Researcher: The target is a phage virion morphogenesis protein from Burkholderiales.

Target sequence: MAGTSISIDTRALDGLKTSLRLMATGVRDTRTLMPRLGEYLQRSTQERFRTQTDPDGGAWAALQPRTRERKRHNRDKILTQRGYLRKHIYYQVTAPGRVEVFSDRVYAATHQFGRGNIPARPFLGISRRDTEEIGAIVRDWAAEFGFN

Starting minibinder sequence: MLRIEMRLPDEKGNYYNFIVRVRDKDGKFTTKAYDKDNKLVYLKKDGVELYKNIPPSIAAQIN

This is the structural model for those sequences.
Amino acid sequence: MAGTSISIDTRALDGLKTSLRLMATGVRDTRTLMPRLGEYLQRSTQERFRTQTDPDGGAWAALQPRTRERKRHNRDKILTQRGYLRKHIYYQVTAPGRVEVFSDRVYAATHQFGRGNIPARPFLGISRRDTEEIGAIVRDWAAEFGFN
Amino acid sequence: MLRIEMRLPDEKGNYYNFIVRVRDKDGKFTTKAYDKDNKLVYLKKDGVELYKNIPPSIAAQIN
């Protein structure tokens, strides 16, 4: 049990083994992955404002420009809120292996879900293309593991 | 505040590649999990598991 001989050589070797184990388990160290996913999802979410489509690819309900003159004021308000909503989509890495994409605008819920006479115009969600791109981003990151 | 949450598996969760949670109008999450081939393996909506192709113990841990 020559504790000093084994301990000294074992401790140095254990340190190396620990470093190699952390590199081998780096698939679970997501510090470089989660920002990539967040940035993609933020951009994908913002794109829905340009295309005016929900996450399933369905078109948002049109605004009613001609049939009611008193609605012109509300149309301008909705368009202004939509512009601010697109600009205020953020992501945040909230834990290892976890990222959130969100809006901080109070009118985001009305846009997403509708309210009374206002139809839903969803922008938060995951499309089929998003699932494919998430998978690709994770695979690309895993291929880079070990060479930080 | 409206959000979606994306989460990768922990060391015990090798049955899926990632999960996504999207908050619905009632403030509850719709939860989906996808495997490495982007195939849906779990769906829970309004507290109801509508689709499950993973062990029950893993499904309980997703939520």

Modeller: All the structures and changes in binding here are computed predictions, not measurements.

Researcher: Suppose L50I is introduced into the binder's fifth strand. What happens to binding?

Modeller: Probably very little, so the starting design remains the incumbent. Neither leucine nor isoleucine keeps a lasting contact with the target, which may be why swapping these similar hydrophobic side chains hardly matters.

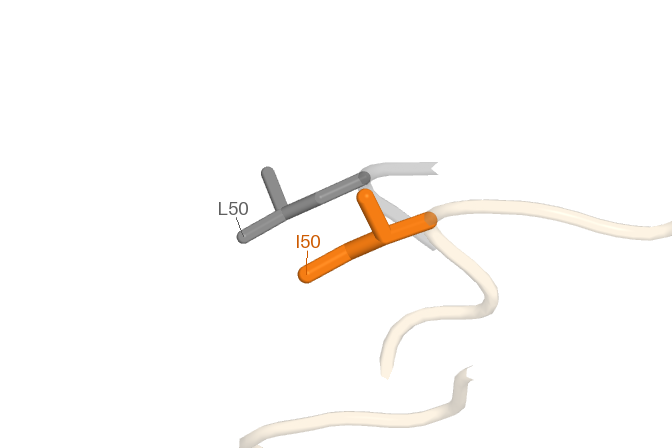
The L50I site has no target residue near enough to draw; close-ups show the old side chain in gray, the new one in orange and target residues in blue. Dashes in these pictures mark polar contacts in a single prediction; the discussion ignores those that don't recur across predictions.

Researcher: What does R23H, in the second strand, do to affinity?

Modeller: It raises predicted affinity greatly, and this variant becomes the incumbent. Both arginine and histidine only graze the target's Phe113, so the local contact doesn't explain the gain. Elsewhere, binder Leu2, Ile4 and Met6 now rest against target Phe123, Gly125 and Ile134 respectively, while binder Glu5 loses its packing and salt bridge with target Arg98. The benefit may come indirectly from that added packing.

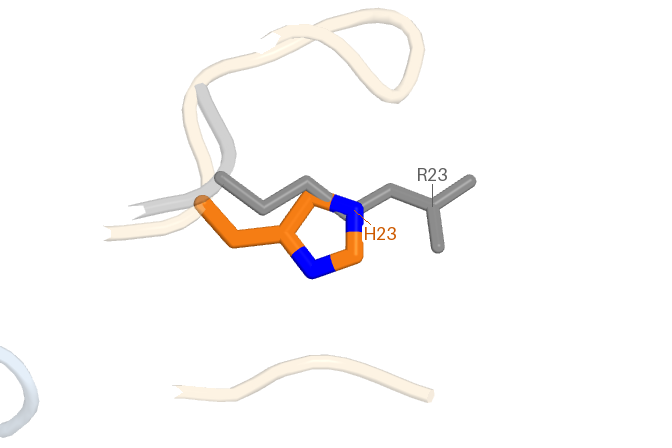
The R23H substitution, with no target residue close enough to be shown.

Researcher: What happens to binding in the M1Y variant, at the binder's N-terminus?

Modeller: It likely goes down sharply. Methionine lies against target Phe102 and Asp104, whereas tyrosine keeps only Phe102. The binder shifts, separating its Leu2 from target Phe123 and its Arg7 from target Arg98. A rigid ring may fit here less easily than a flexible chain.

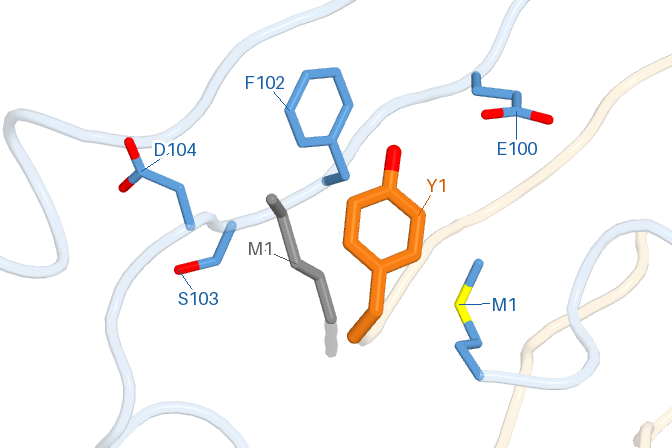
M1Y beside target residues including Glu100, Phe102, Ser103 and Asp104.

Researcher: Would a variant with R7A, in the first strand, outcompete the incumbent?

Modeller: No, it is predicted to lose by a wide margin. Binder Arg7 packs against target Arg98 even though both are positive. Alanine holds no steady contact, and the binder adopts a different pose. Arginines can stack through their flat guanidinium groups, so the packing may be worth more than the repulsion costs.

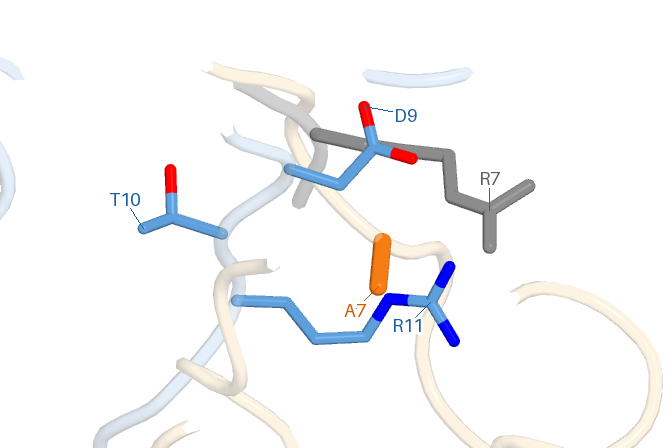
R7A with target Asp9, Thr10 and Arg11, the old binder overlaid on the new pose.

Researcher: Would dropping N17D, in the second strand, from the panel mean missing a better binder?

Modeller: No, predicted binding declines steeply. Asn17 brushes Gly135 and Val138 on a target helix, and aspartate loses that touch. The pose shifts: binder Tyr16 gains target Val138 and binder Glu5 regains its salt bridge to Arg98, but binder Leu2 loses its backbone hydrogen bond to Ser103. Binder Arg3 and Arg7 also leave target Phe102 and Arg98. A charge may be unwelcome beside this nonpolar patch.

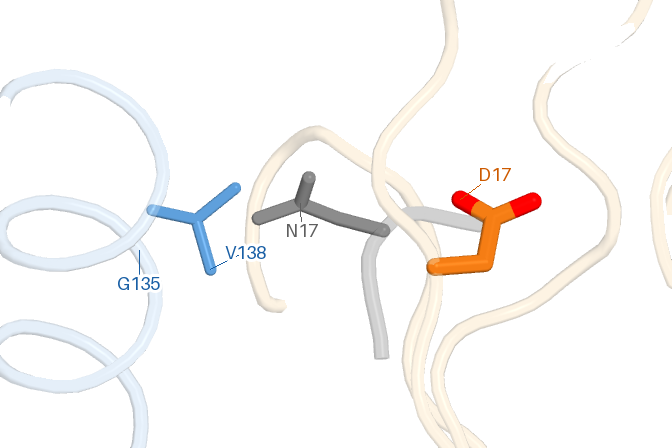
N17D near target Gly135 and Val138.

Researcher: Suppose the next step puts R3F into the first strand. How does binding respond?

Modeller: It probably weakens a great deal. Arg3 forms a salt bridge with target Glu100 and leans on Phe102. Phenylalanine touches Glu100 but cannot pair with its charge. As the binder moves, its Leu2 loses the Ser103 hydrogen bond and its contacts with target Ala108 and Phe123. The salt bridge may help hold the strand in place.

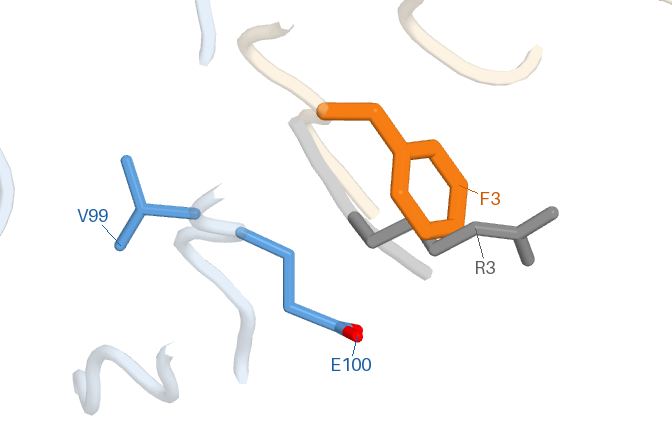
R3F with target Val99 and Glu100, the old binder overlaid on the new pose.

Researcher: What does R7T do to affinity for the target?

Modeller: It reduces predicted affinity substantially. Threonine generally suits strands, but like alanine it fails to replace the contact with target Arg98, perhaps because it is too short. In the shifted pose, binder Glu5 pairs with Arg98, while binder Leu2 loses its hold on target Ser103, Ala108 and Phe123.

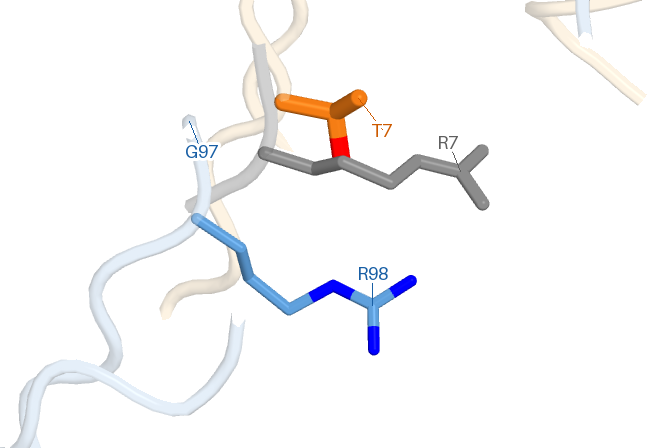
R7T alongside target Gly97 and Arg98.

Researcher: What happens to binding with F18Y, in the second strand?

Modeller: It likely falls a long way. Both rings sit against Thr131 and Ile134 on the target helix, so those contacts don't explain it. The pose shifts, with binder Val22 leaving target Gly125 and binder Glu5 gaining the Arg98 salt bridge. One possibility is that the added hydroxyl is hard to accommodate in these largely nonpolar surroundings.

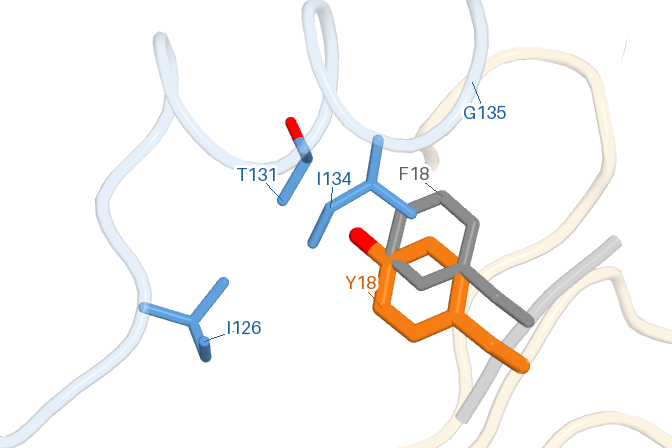
F18Y among target Ile126, Thr131, Ile134 and Gly135.

Researcher: Would E5I, in the first strand, let the binder outcompete the incumbent?

Modeller: No, it would be expected to lose heavily. Binder Glu5 sits near the target's Glu100, another negative charge. Isoleucine removes that apparent repulsion, yet the variant cannot be placed on the target with confidence, leaving no reliable contacts to explain the loss.

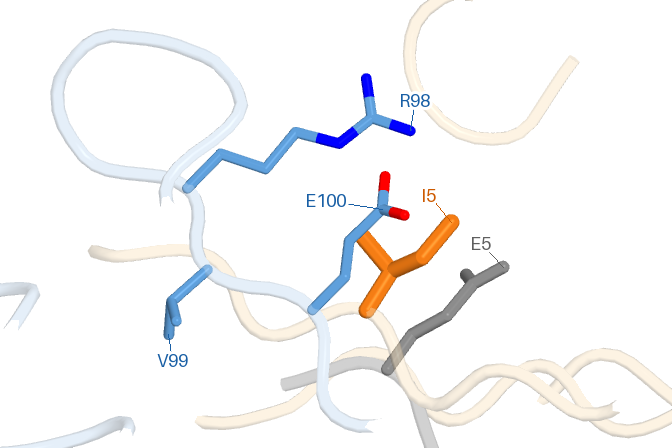
E5I with target Arg98, Val99 and Glu100.

Researcher: If I leave E5K off the panel, do I miss a better binder?

Modeller: No, its computed binding is far weaker. Lysine could in principle attract target Glu100 where glutamate repels it, but again no dependable pose emerges. Since a neutral side chain also fails, the new positive charge is unlikely to be the whole cause.

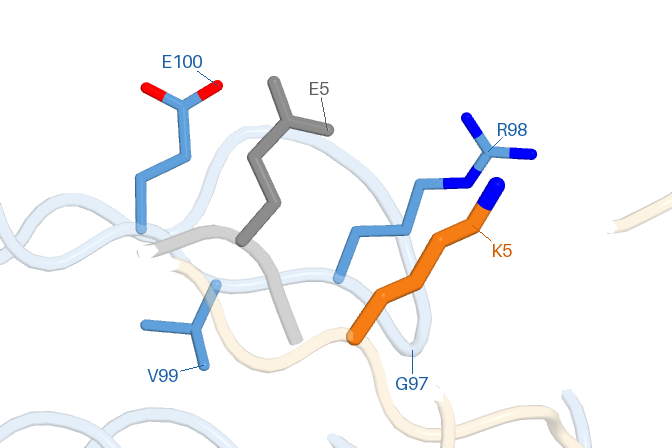
E5K with target Gly97 through Glu100, the variant overlaid on the earlier design's pose.

Researcher: Suppose E5N is introduced instead. What happens to binding?

Modeller: It probably weakens markedly. Asparagine removes the like charge near target Glu100 and only skims Arg98. The binder shifts, its Leu2 leaving target Phe123 and its Leu8 leaving Gly97. Hydrophobic, positive and neutral polar replacements all fare poorly, though the contacts don't reveal why glutamate is preferred.

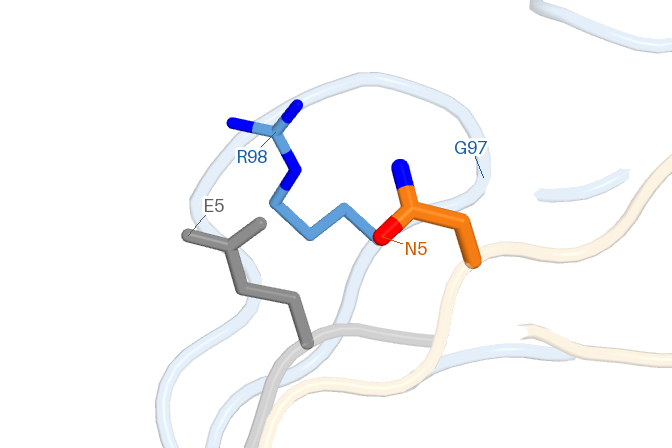
E5N with target Gly97 and Arg98, the old binder overlaid on the new pose.

Researcher: What does the R7K substitution do to affinity?

Modeller: It lowers modelled affinity considerably. Lysine keeps a positive charge near target Arg98 without arginine's packing, and the pose shifts, parting binder Leu8 from target Gly97. Together with alanine and threonine, this suggests that arginine's shape matters and charge alone cannot replace it.

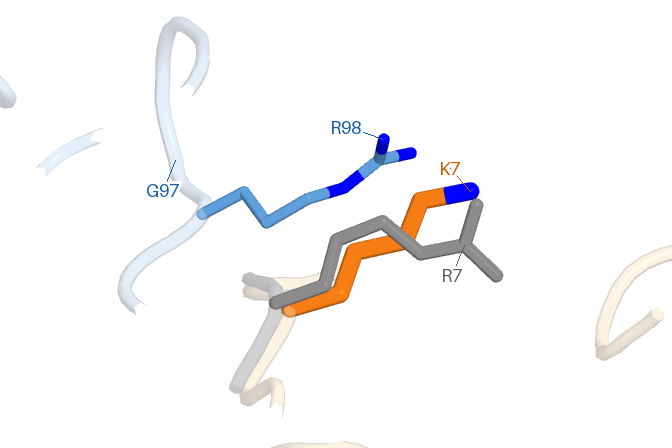
R7K next to target Gly97 and Arg98.

Researcher: What happens to binding in the I4D variant, also in the first strand?

Modeller: It likely drops severely. Ile4 makes a backbone hydrogen bond with target Val101 and nestles against Leu124, Gly125 and Ile126. With aspartate, there is no trustworthy placement of the binder. Burying a carboxylate against that nonpolar loop would presumably strip away its water with little in return.

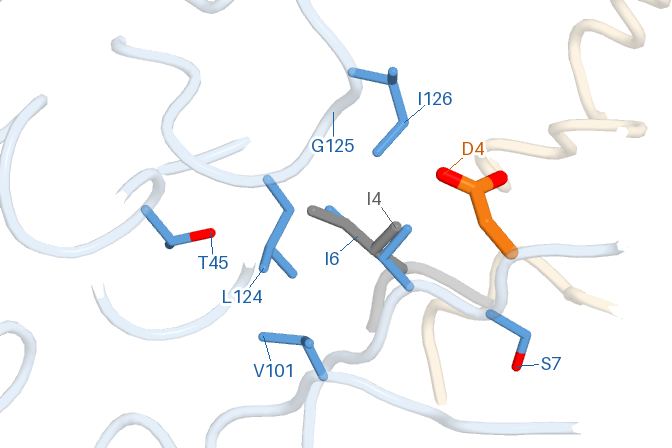
I4D with target residues including Val101, Leu124, Gly125 and Ile126.

Researcher: Would the M6L variant, further along that strand, outcompete the incumbent?

Modeller: Yes, it is predicted to bind better, and it becomes the incumbent, carrying R23H with it. Like methionine, leucine touches target Leu37, Leu41 and Ile134 and makes a backbone hydrogen bond with Val99. It also packs against Val99. Its branched, less flexible side chain may fill this hydrophobic pocket more snugly.

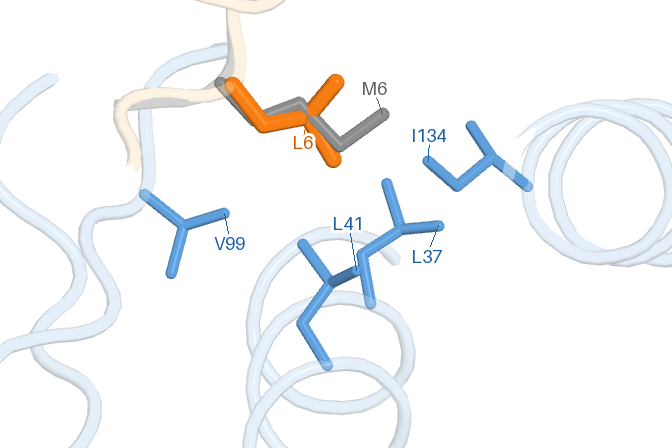
M6L among target Leu37, Leu41, Val99 and Ile134.

Researcher: Would omitting K25I, in a binder loop, mean missing a better binder?

Modeller: No, expected binding is much weaker. Lys25 lies against target Phe113, whereas isoleucine contacts Ala109. Binder Asp24 takes over Phe113, and binder Ile4 and Asn38 gain packing with target Val101 and Thr131. However, binder Met1 loses target Asp104, and binder Val22 loses Gly125. Lysine's long, positively tipped chain may suit the aromatic ring, though this mixed exchange doesn't clearly explain so large a loss.

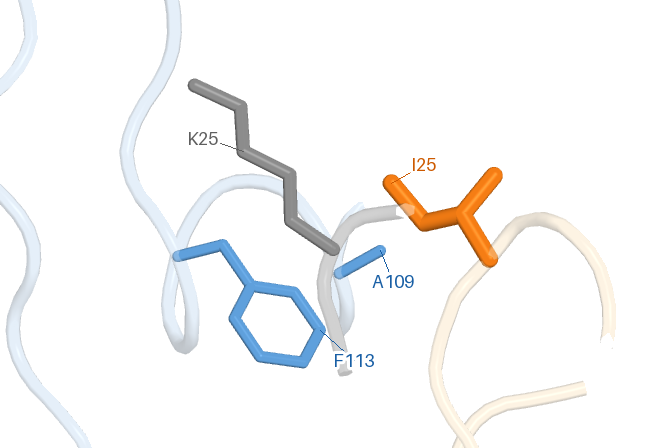
K25I with target Ala109 and Phe113, the old binder overlaid on the new pose.

Researcher: Suppose R3E goes into the binder. What happens to its binding?

Modeller: It probably becomes far weaker. Arginine's salt bridge with target Glu100 gives way to a like-charge contact, and the new glutamate pairs with target Arg98. The binder shifts: its Leu2 hydrogen-bonds to target Val101 instead of Ser103 and leaves Ala108, while its Met1 trades target Asp104 for Glu100. This looks like a strand slipping out of register and, as with R3F, suggests that Arg3 helps set the alignment.

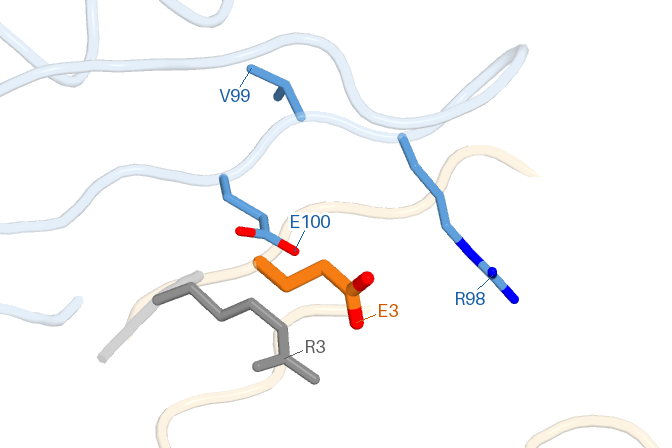
R3E with target Arg98, Val99 and Glu100, the old binder overlaid on the new pose.

Researcher: Which design comes out best overall?

Modeller: The one carrying R23H and M6L. It is predicted to bind far better than the start, and its interface is modelled with confidence.

Final sequence: MLRIELRLPDEKGNYYNFIVRVHDKDGKFTTKAYDKDNKLVYLKKDGVELYKNIPPSIAAQIN

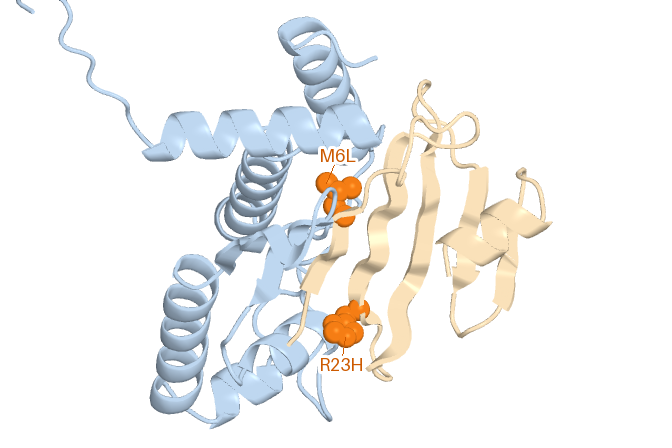
The whole final complex, with the target pale blue, the binder pale orange and the side chains that differ from the start as orange spheres.

Researcher: What does this target want from a binder?

Modeller: The predictions favor an extended segment paired with the target's strand, with backbone hydrogen bonds from binder Leu2, Ile4, Leu6 and Leu8 to target Ser103, Val101, Val99 and Gly97 respectively. Their hydrophobic side chains meet the neighboring helices and loop, and leucine is preferred to methionine at position 6. On the alternate face, the favored residues are Arg3 to pair with target Glu100, Arg7 to lie against target Arg98, and Glu5 despite its like-charged neighbor.

Around that core, binder Phe18, Val20, Val22 and Tyr34 cover target Gly125, Ile126, Thr131 and Ile134. The predictions also prefer flexible Met1 and Lys25 against target Phe102 and Phe113, and histidine at binder position 23, apparently for indirect reasons. They disfavor aspartate at 4 or 17, tyrosine at 1 or 18, and replacing Glu5 or Arg7 merely because the charges look mismatched.